A tyrosine set among glutamates sits on a helix of the binding site considered here. It belongs to an ECF-subfamily RNA polymerase sigma-70 factor from Prevotellaceae, and the sequence shown may be just one domain of that protein.

The target sequence is: MTQEEFIHIASEMRANAVTVALKCGAAPADAEDIAQDVMLKLWYLHEKMDDATRMKSLVAITTRHVCIDRWRTTRTHAEVGSMMPLVDEGSLYDRLEYAELEQWMNDQIDALPNTSRIVLTMRQLEHRELSEIADILGIKQTSVSTLLARARNELMNKLKRRNQR

The starting design, an 83-residue minibinder, is: DDDDEEEILSVARRLAAEILEDDDDDARDYAEFLLSFARNSARRIRRRLSGGSRRIRRRRRRRVRIVVSVLRLFARWYIFLYQ

The predicted pose of the binder on its target:
Amino acid sequence: MTQEEFIHIASEMRANAVTVALKCGAAPADAEDIAQDVMLKLWYLHEKMDDATRMKSLVAITTRHVCIDRWRTTRTHAEVGSMMPLVDEGSLYDRLEYAELEQWMNDQIDALPNTSRIVLTMRQLEHRELSEIADILGIKQTSVSTLLARARNELMNKLKRRNQR
Amino acid sequence: DDDDEEEILSVARRLAAEILEDDDDDARDYAEFLLSFARNSARRIRRRLSGGSRRIRRRRRRRVRIVVSVLRLFARWYIFLYQ
Repeated sequence: MTQEEFIHIASEMRANAVTVALKCGAAPADAEDIAQDVMLKLWYLHEKMDDATRMKSLVAITTRHVCIDRWRTTRTHAEVGSMMPLVDEGSLYDRLEYAELEQWMNDQIDALPNTSRIVLTMRQLEHRELSEIADILGIKQTSVSTLLARARNELMNKLKRRNQR
Repeated sequence: DDDDEEEILSVARRLAAEILEDDDDDARDYAEFLLSFARNSARRIRRRLSGGSRRIRRRRRRRVRIVVSVLRLFARWYIFLYQ
């Protein structure tokens, strides 16, 4: 479908995504962020879809997927110490070590300066081209490249420092 | 014992080779980090968990599985940052 066709139905789809996110238990501010993420994913798909009815049918499923992925990441970290039916005491300690590393990695992404984190997310999770990111943010493409390089270098150096022993 | 170390190192070499397909300094630096982590992890396992008792072998194999999982997580981290 064309860009103009997508824009024509975008308001309806975004409202539906907000509604679905709220039903999934998201707070209102989080529901808006979830809906934004959903709309960006649907934007990526619009060139491959042939009608608006089919695109609209993806909103609820895509929104639930985004909600579940966000909560799975948060729940894994928050539930590190929760007890499961015992398989092996040593296995529990090993799972805690892995979960702590995974959470630490997510924390470093969240701790990036806001613009750098947004650029990294648009490039790596939403698969946008650098020129598109530049247009959306209203900055030069060379600035997008610089922010991306800074984010990557910061995260890589933090990882290396954590694991040097 | 030698098989456990080779499992860790083999996984690390395979992951490093995939990363090195990017053929730049960041890829080379990260591949060296992975290989160093694998060598250090294998050395720690040999030092701390050597022996033939059933308990020690079970702990060693469990530790090997965790190290392999961490290596794969580090490789996914690289792909997330640069793909």

Every structure and outcome below is a computed prediction about the interface, with nothing measured. The tyrosine is target Y98, and the binder's third helix runs past it, from the target's acidic D88, D94 and E97 to its nonpolar L101, M105 and I109. The binder's second helix meets target M156, L159, K160 and N163. All substitutions are in the binder, and each variant is made from and compared with the incumbent, the best design so far.

Tell me plainly, do F33->H and L73->H together help or harm predicted binding?

They harm it greatly. In the starting design, binder F33 rests against target L159, K160 and N163, and binder L73 against target Y98, L101, E102 and M105. With the histidines, the binder has no reliable placement. Polar rings probably suit these largely nonpolar patches poorly, though either substitution could be responsible.

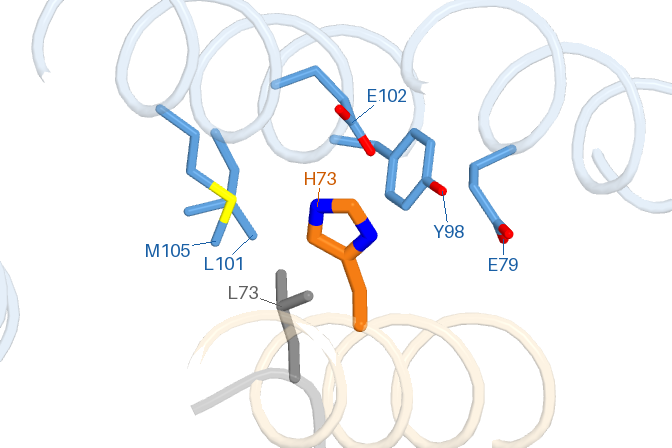
L73->H is shown with the old side chain in gray, the new one in orange and target residues, including Y98, L101, E102 and M105, in blue. Each close-up shows one of several predicted models, with close polar atoms joined by dashes; the description keeps to bonds found in a majority of the models.

Does the variant with L73->V and L81->K represent an improvement in modelled binding?

No, a large regression, with no dependable bound structure. Binder L81 originally touches target L155 and makes a backbone hydrogen bond to target R152. Lysine would bring charge beside that target leucine, while valine shortens the binder's reach at position 73. Either could plausibly unsettle the helix.

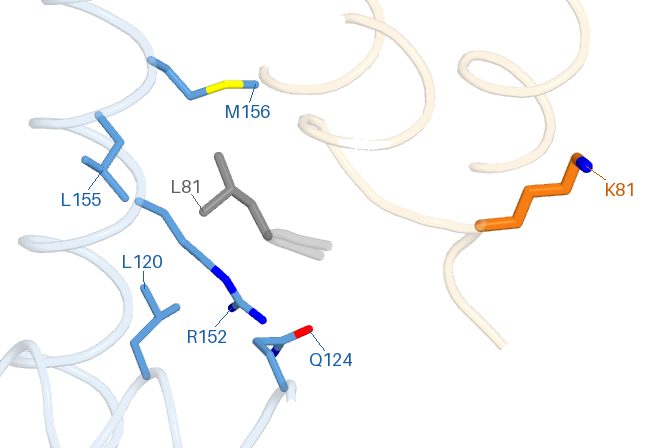
L81->K is laid onto the earlier design's pose, near target L120, R152 and L155.

Is I66->S likely to strengthen binding?

No, it is predicted to be about neutral, and the starting design stays. Serine keeps the isoleucine's contact with target D94 and adds a hydrogen bond to target E97. Meanwhile, binder R62 loses its salt bridge to target D88 and its contact with S91, so gains and losses may cancel.

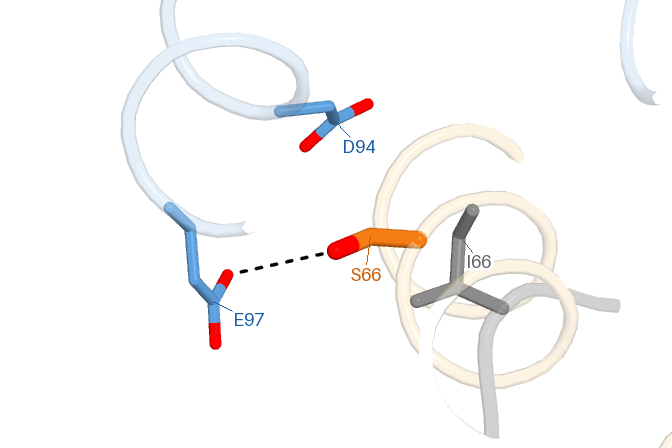
I66->S is shown beside target D94 and E97.

Do V70->P and Q83->E help or harm binding in the prediction?

They harm it severely, leaving the binder's position uncertain. Beforehand, binder V70 lies against target L101, while the binder's terminal Q83 only grazes target Q124. Proline lacks the amide hydrogen that a helix needs, which makes it the likelier culprit, but the glutamate is not tested separately.

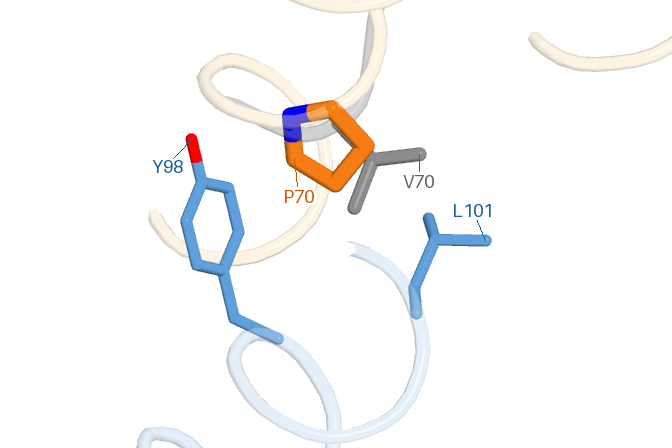
V70->P is overlaid on the earlier design's pose, with target Y98 and L101.

Is the variant with F33->L and L81->S a predicted improvement?

No, it is far worse, and no trustworthy complex emerges. Leucine offers less surface than the ring that covers target L159, K160 and N163, and serine removes most of the side chain facing target L155. Lost nonpolar packing is a reasonable explanation, although each substitution's share is unknown.

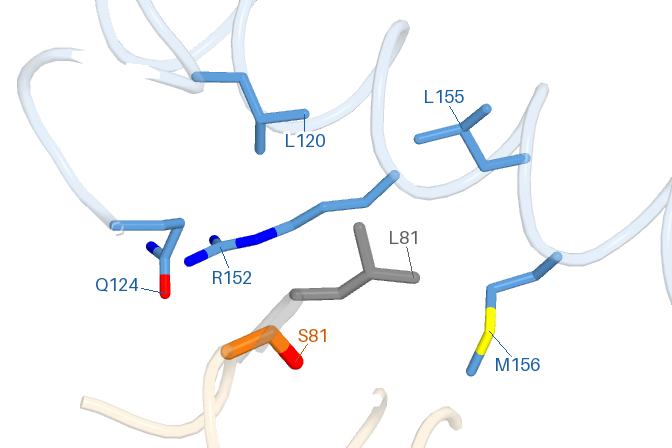
L81->S is placed on the earlier design's pose, near target R152, L155 and M156.

Are S69->A and I79->M likely to strengthen binding?

Yes, the prediction improves, and this variant becomes the incumbent. Alanine keeps the serine's contact with target Y98. Methionine brushes target Q124, as the isoleucine does, and also just reaches target C24. Elsewhere, binder E18 gains contact with target K23, and binder R72 with target G25. Alanine may steady the helix and flexible methionine may fit the interface edge better, but neither can be credited alone.

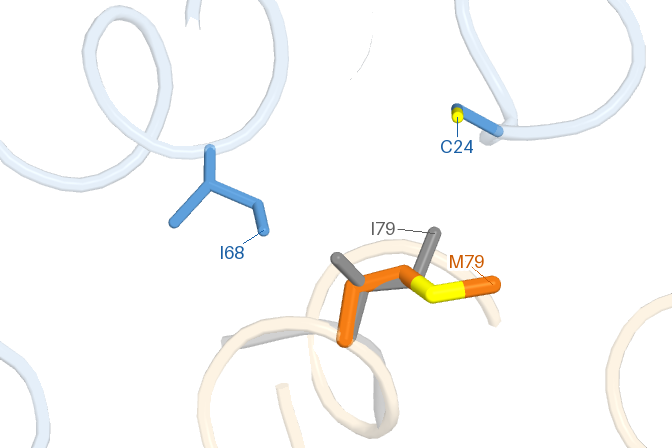
I79->M is shown with the old binder laid onto the new pose, near target C24 and I68.

Plainly put, are L15->P and I66->A expected to help or harm binding?

They harm it badly in the model. Binder position 15 trades faint contacts with target L22 and G25 for a faint one with K23. The incumbent's I66 touches target M84 and D94, whereas alanine keeps only D94, and binder F74 also loses target M105. Since serine is tolerated at position 66 in the starting design, suspicion falls mainly on proline disturbing the first helix.

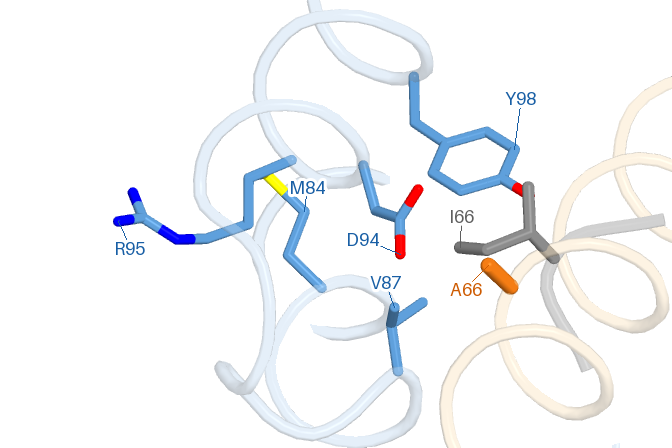
I66->A appears with target M84, V87, D94 and Y98.

Does the W77->F variant represent an improvement in computed binding?

Yes, an improvement, and it is carried forward. The binder's tryptophan sits among target W71, M105, I109 and L155. Phenylalanine retains all of these and adds target L159. The smaller ring, which has no polar nitrogen, may settle more comfortably into this hydrophobic pocket.

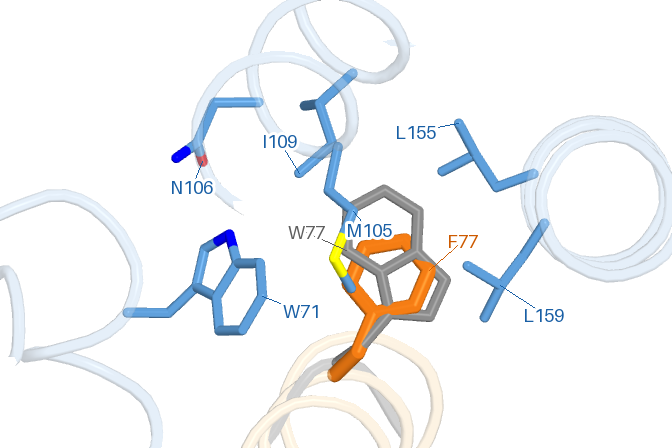
W77->F is shown among target W71, M105, I109, L155 and L159.

Are L73->V and F80->I likely to make binding stronger?

No, they are predicted to weaken it sharply, and the binder cannot be placed with confidence. The incumbent's L73 now touches target W71 as well as its earlier partners. Binder F80 contacts target W71, R72, I109 and L125, with a backbone hydrogen bond to Q124. Both replacements are smaller and branch next to the backbone, so they may leave these spaces poorly filled.

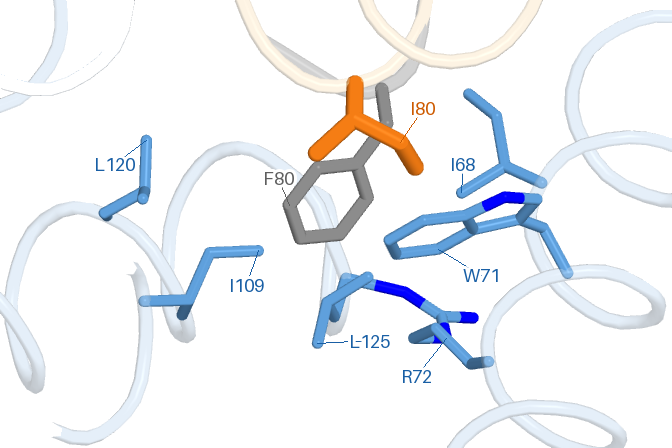
F80->I is drawn with target W71, R72, I109 and L125.

Tell me, does R65->K help or harm modelled binding?

It harms it. Binder R65 donates a hydrogen bond to the backbone of target M83, whereas lysine finds no lasting partner. Binder R62 also loses its packing against target D94. Positive charge alone apparently cannot replace the contact that arginine makes here.

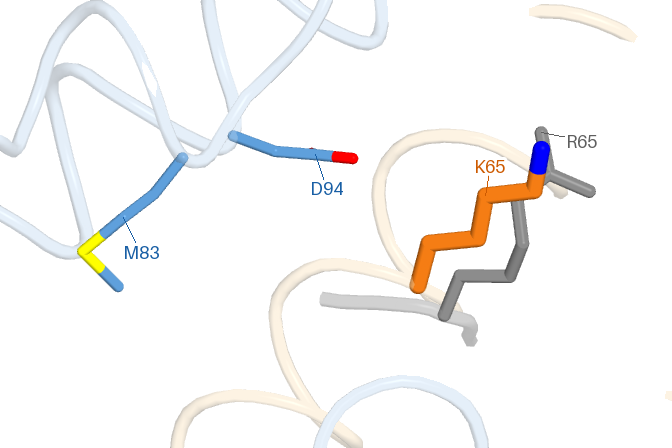
R65->K is shown near target M83 and D94.

Does R76->Q improve predicted binding to the target?

No, it is a regression. Glutamine preserves the arginine's contacts with target G25 and W71 and even adds a hydrogen bond to the G25 backbone, so the local contacts do not explain the result. Binder F37 does lose target N163, and removing a positive charge near an acidic target surface might also matter.

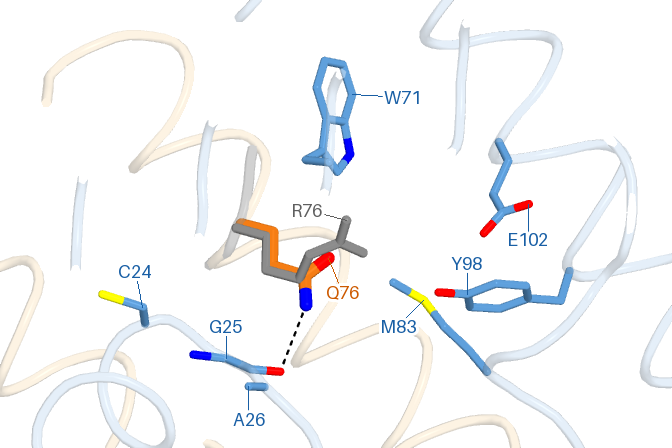
R76->Q appears beside target G25, W71 and E102.

Is L73->I likely to strengthen binding?

No, it is predicted to weaken it greatly. Isoleucine still meets target Y98, L101, E102 and M105, but exchanges W71 for V87 as the binder shifts. Binder R65 gains a salt bridge to target D94, and binder I66 reaches target E97. However, binder E18 loses its salt bridge to target K23, and binder R62 leaves target S91. Leucine and isoleucine are the same size, so this lone substitution suggests that branching matters at position 73.

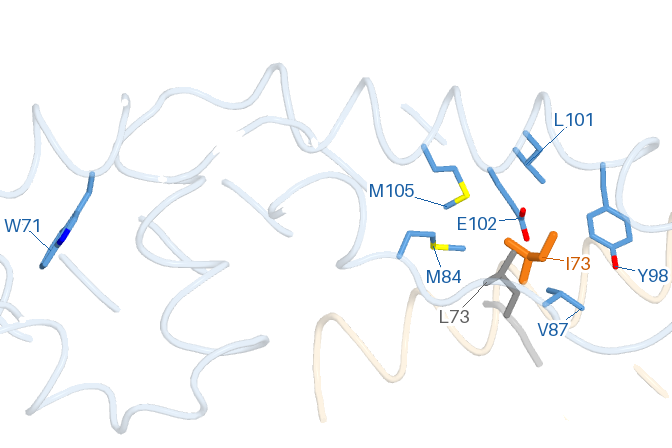
L73->I is shown among target W71, V87, Y98, L101 and M105.

Do A75->G and M79->E help or harm the computed binding?

They harm it by a wide margin. Glycine gives up the alanine's light touch on target C24 and G25. Glutamate loses the methionine's packing against target C24 and only skims Q124. The binder moves, bringing its F77 to target M84 and its F80 to target M83, while its E18 parts from target K23. A looser helix, a poorly placed charge or both could be the cause.

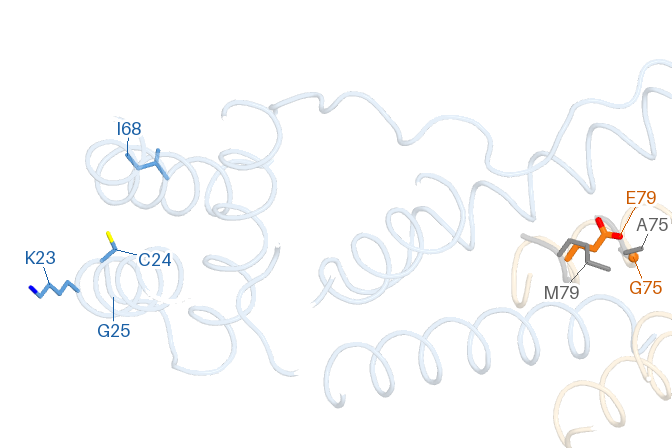
M79->E and A75->G are drawn with target K23, C24, G25 and I68.

Does the variant with R65->T and Q83->N represent an improvement?

No, predicted binding is about the same, and the incumbent stays. Threonine packs against target M83 in place of the arginine's hydrogen bond. Asparagine only brushes target I68 and Q124, where glutamine rests on I68. Binder R62 loses packing with target D94, just as with lysine at 65, so keeping some contact with target M83 may be what distinguishes this variant.

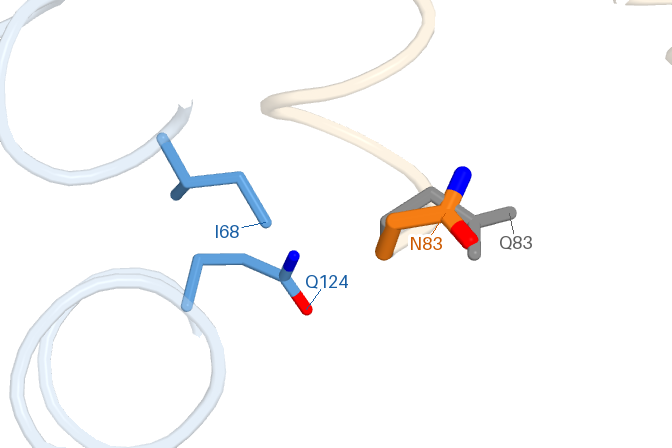
Q83->N is shown near target I68 and Q124.

Are R76->I and Y82->Q likely to tighten binding?

No, the prediction is far weaker and gives no convincing bound arrangement. In the incumbent, binder R76 lies against target G25 and W71, and binder Y82 against target R152 and M156. Isoleucine lacks arginine's reach and charge, and glutamine lacks tyrosine's flat ring. The result fits a preference for arginine at 76, without separating the two effects.

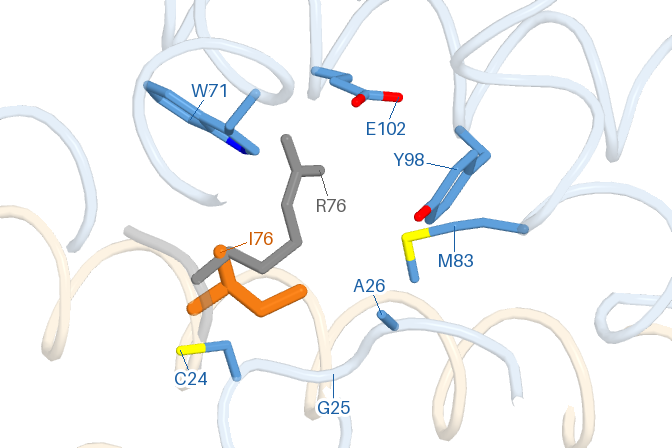
R76->I appears with target G25, W71, Y98 and E102.

Tell me plainly, do D23->G and I66->L help or harm predicted binding?

They help, and both are kept. Leucine retains the isoleucine's contacts with target M84 and D94 and extends to E97 and Y98, although binder R62 loses packing against D94. Binder position 23 lies in a loop and has no stable target contact before or after. The leucine's wider reach is the visible explanation, but glycine could contribute through the loop's shape.

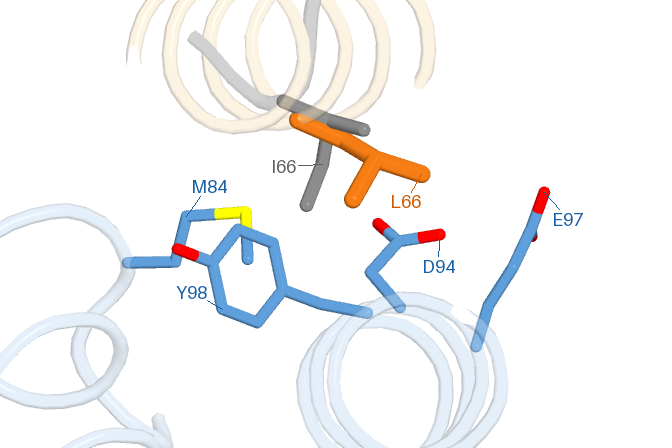
I66->L is shown with target M84, D94, E97 and Y98.

That variant is the best design overall. It carries D23->G, I66->L, S69->A, W77->F and I79->M, has a confidently modelled interface, and is predicted to bind far better than the start.

Its sequence is: DDDDEEEILSVARRLAAEILEDGDDDARDYAEFLLSFARNSARRIRRRLSGGSRRIRRRRRRRVRLVVAVLRLFARFYMFLYQ

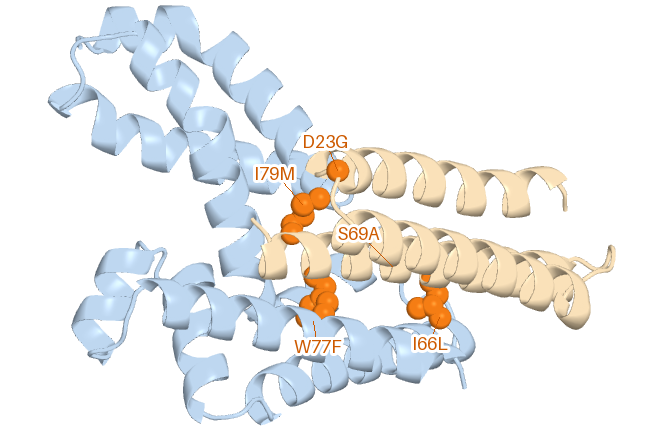
The whole final complex is shown with the target in pale blue, the binder in pale orange and the side chains that differ from the start as orange spheres.

What, then, does this target want from a binder?

The predictions favor a helix with a carefully shaped nonpolar face. At its center, binder L73 fits among target W71, Y98, L101, E102 and M105, supported by binder V70 and F74. Phenylalanine is preferred to tryptophan at binder position 77. Binder F80, L81 and Y82 continue the surface toward target L125, L155 and M156, while binder Y30 and F33 cover target L159. Support for keeping positions 33, 70 and 80 to 82 comes only from paired substitutions.

Around that core, the favored design pairs binder R62 and R63 with the target's acidic D88, D94 and E97, and keeps arginine at 76 beside target W71. Binder position 65 does better with arginine than lysine, though threonine appears tolerable. Leucine at 66, alanine at 69 and methionine at 79 are favored as members of pairs.

The predictions argue against proline or glycine within the helices, and against polar or shortened side chains on the nonpolar face. They also argue against treating similar residues as interchangeable, since even isoleucine for leucine at binder position 73 carries a large predicted cost.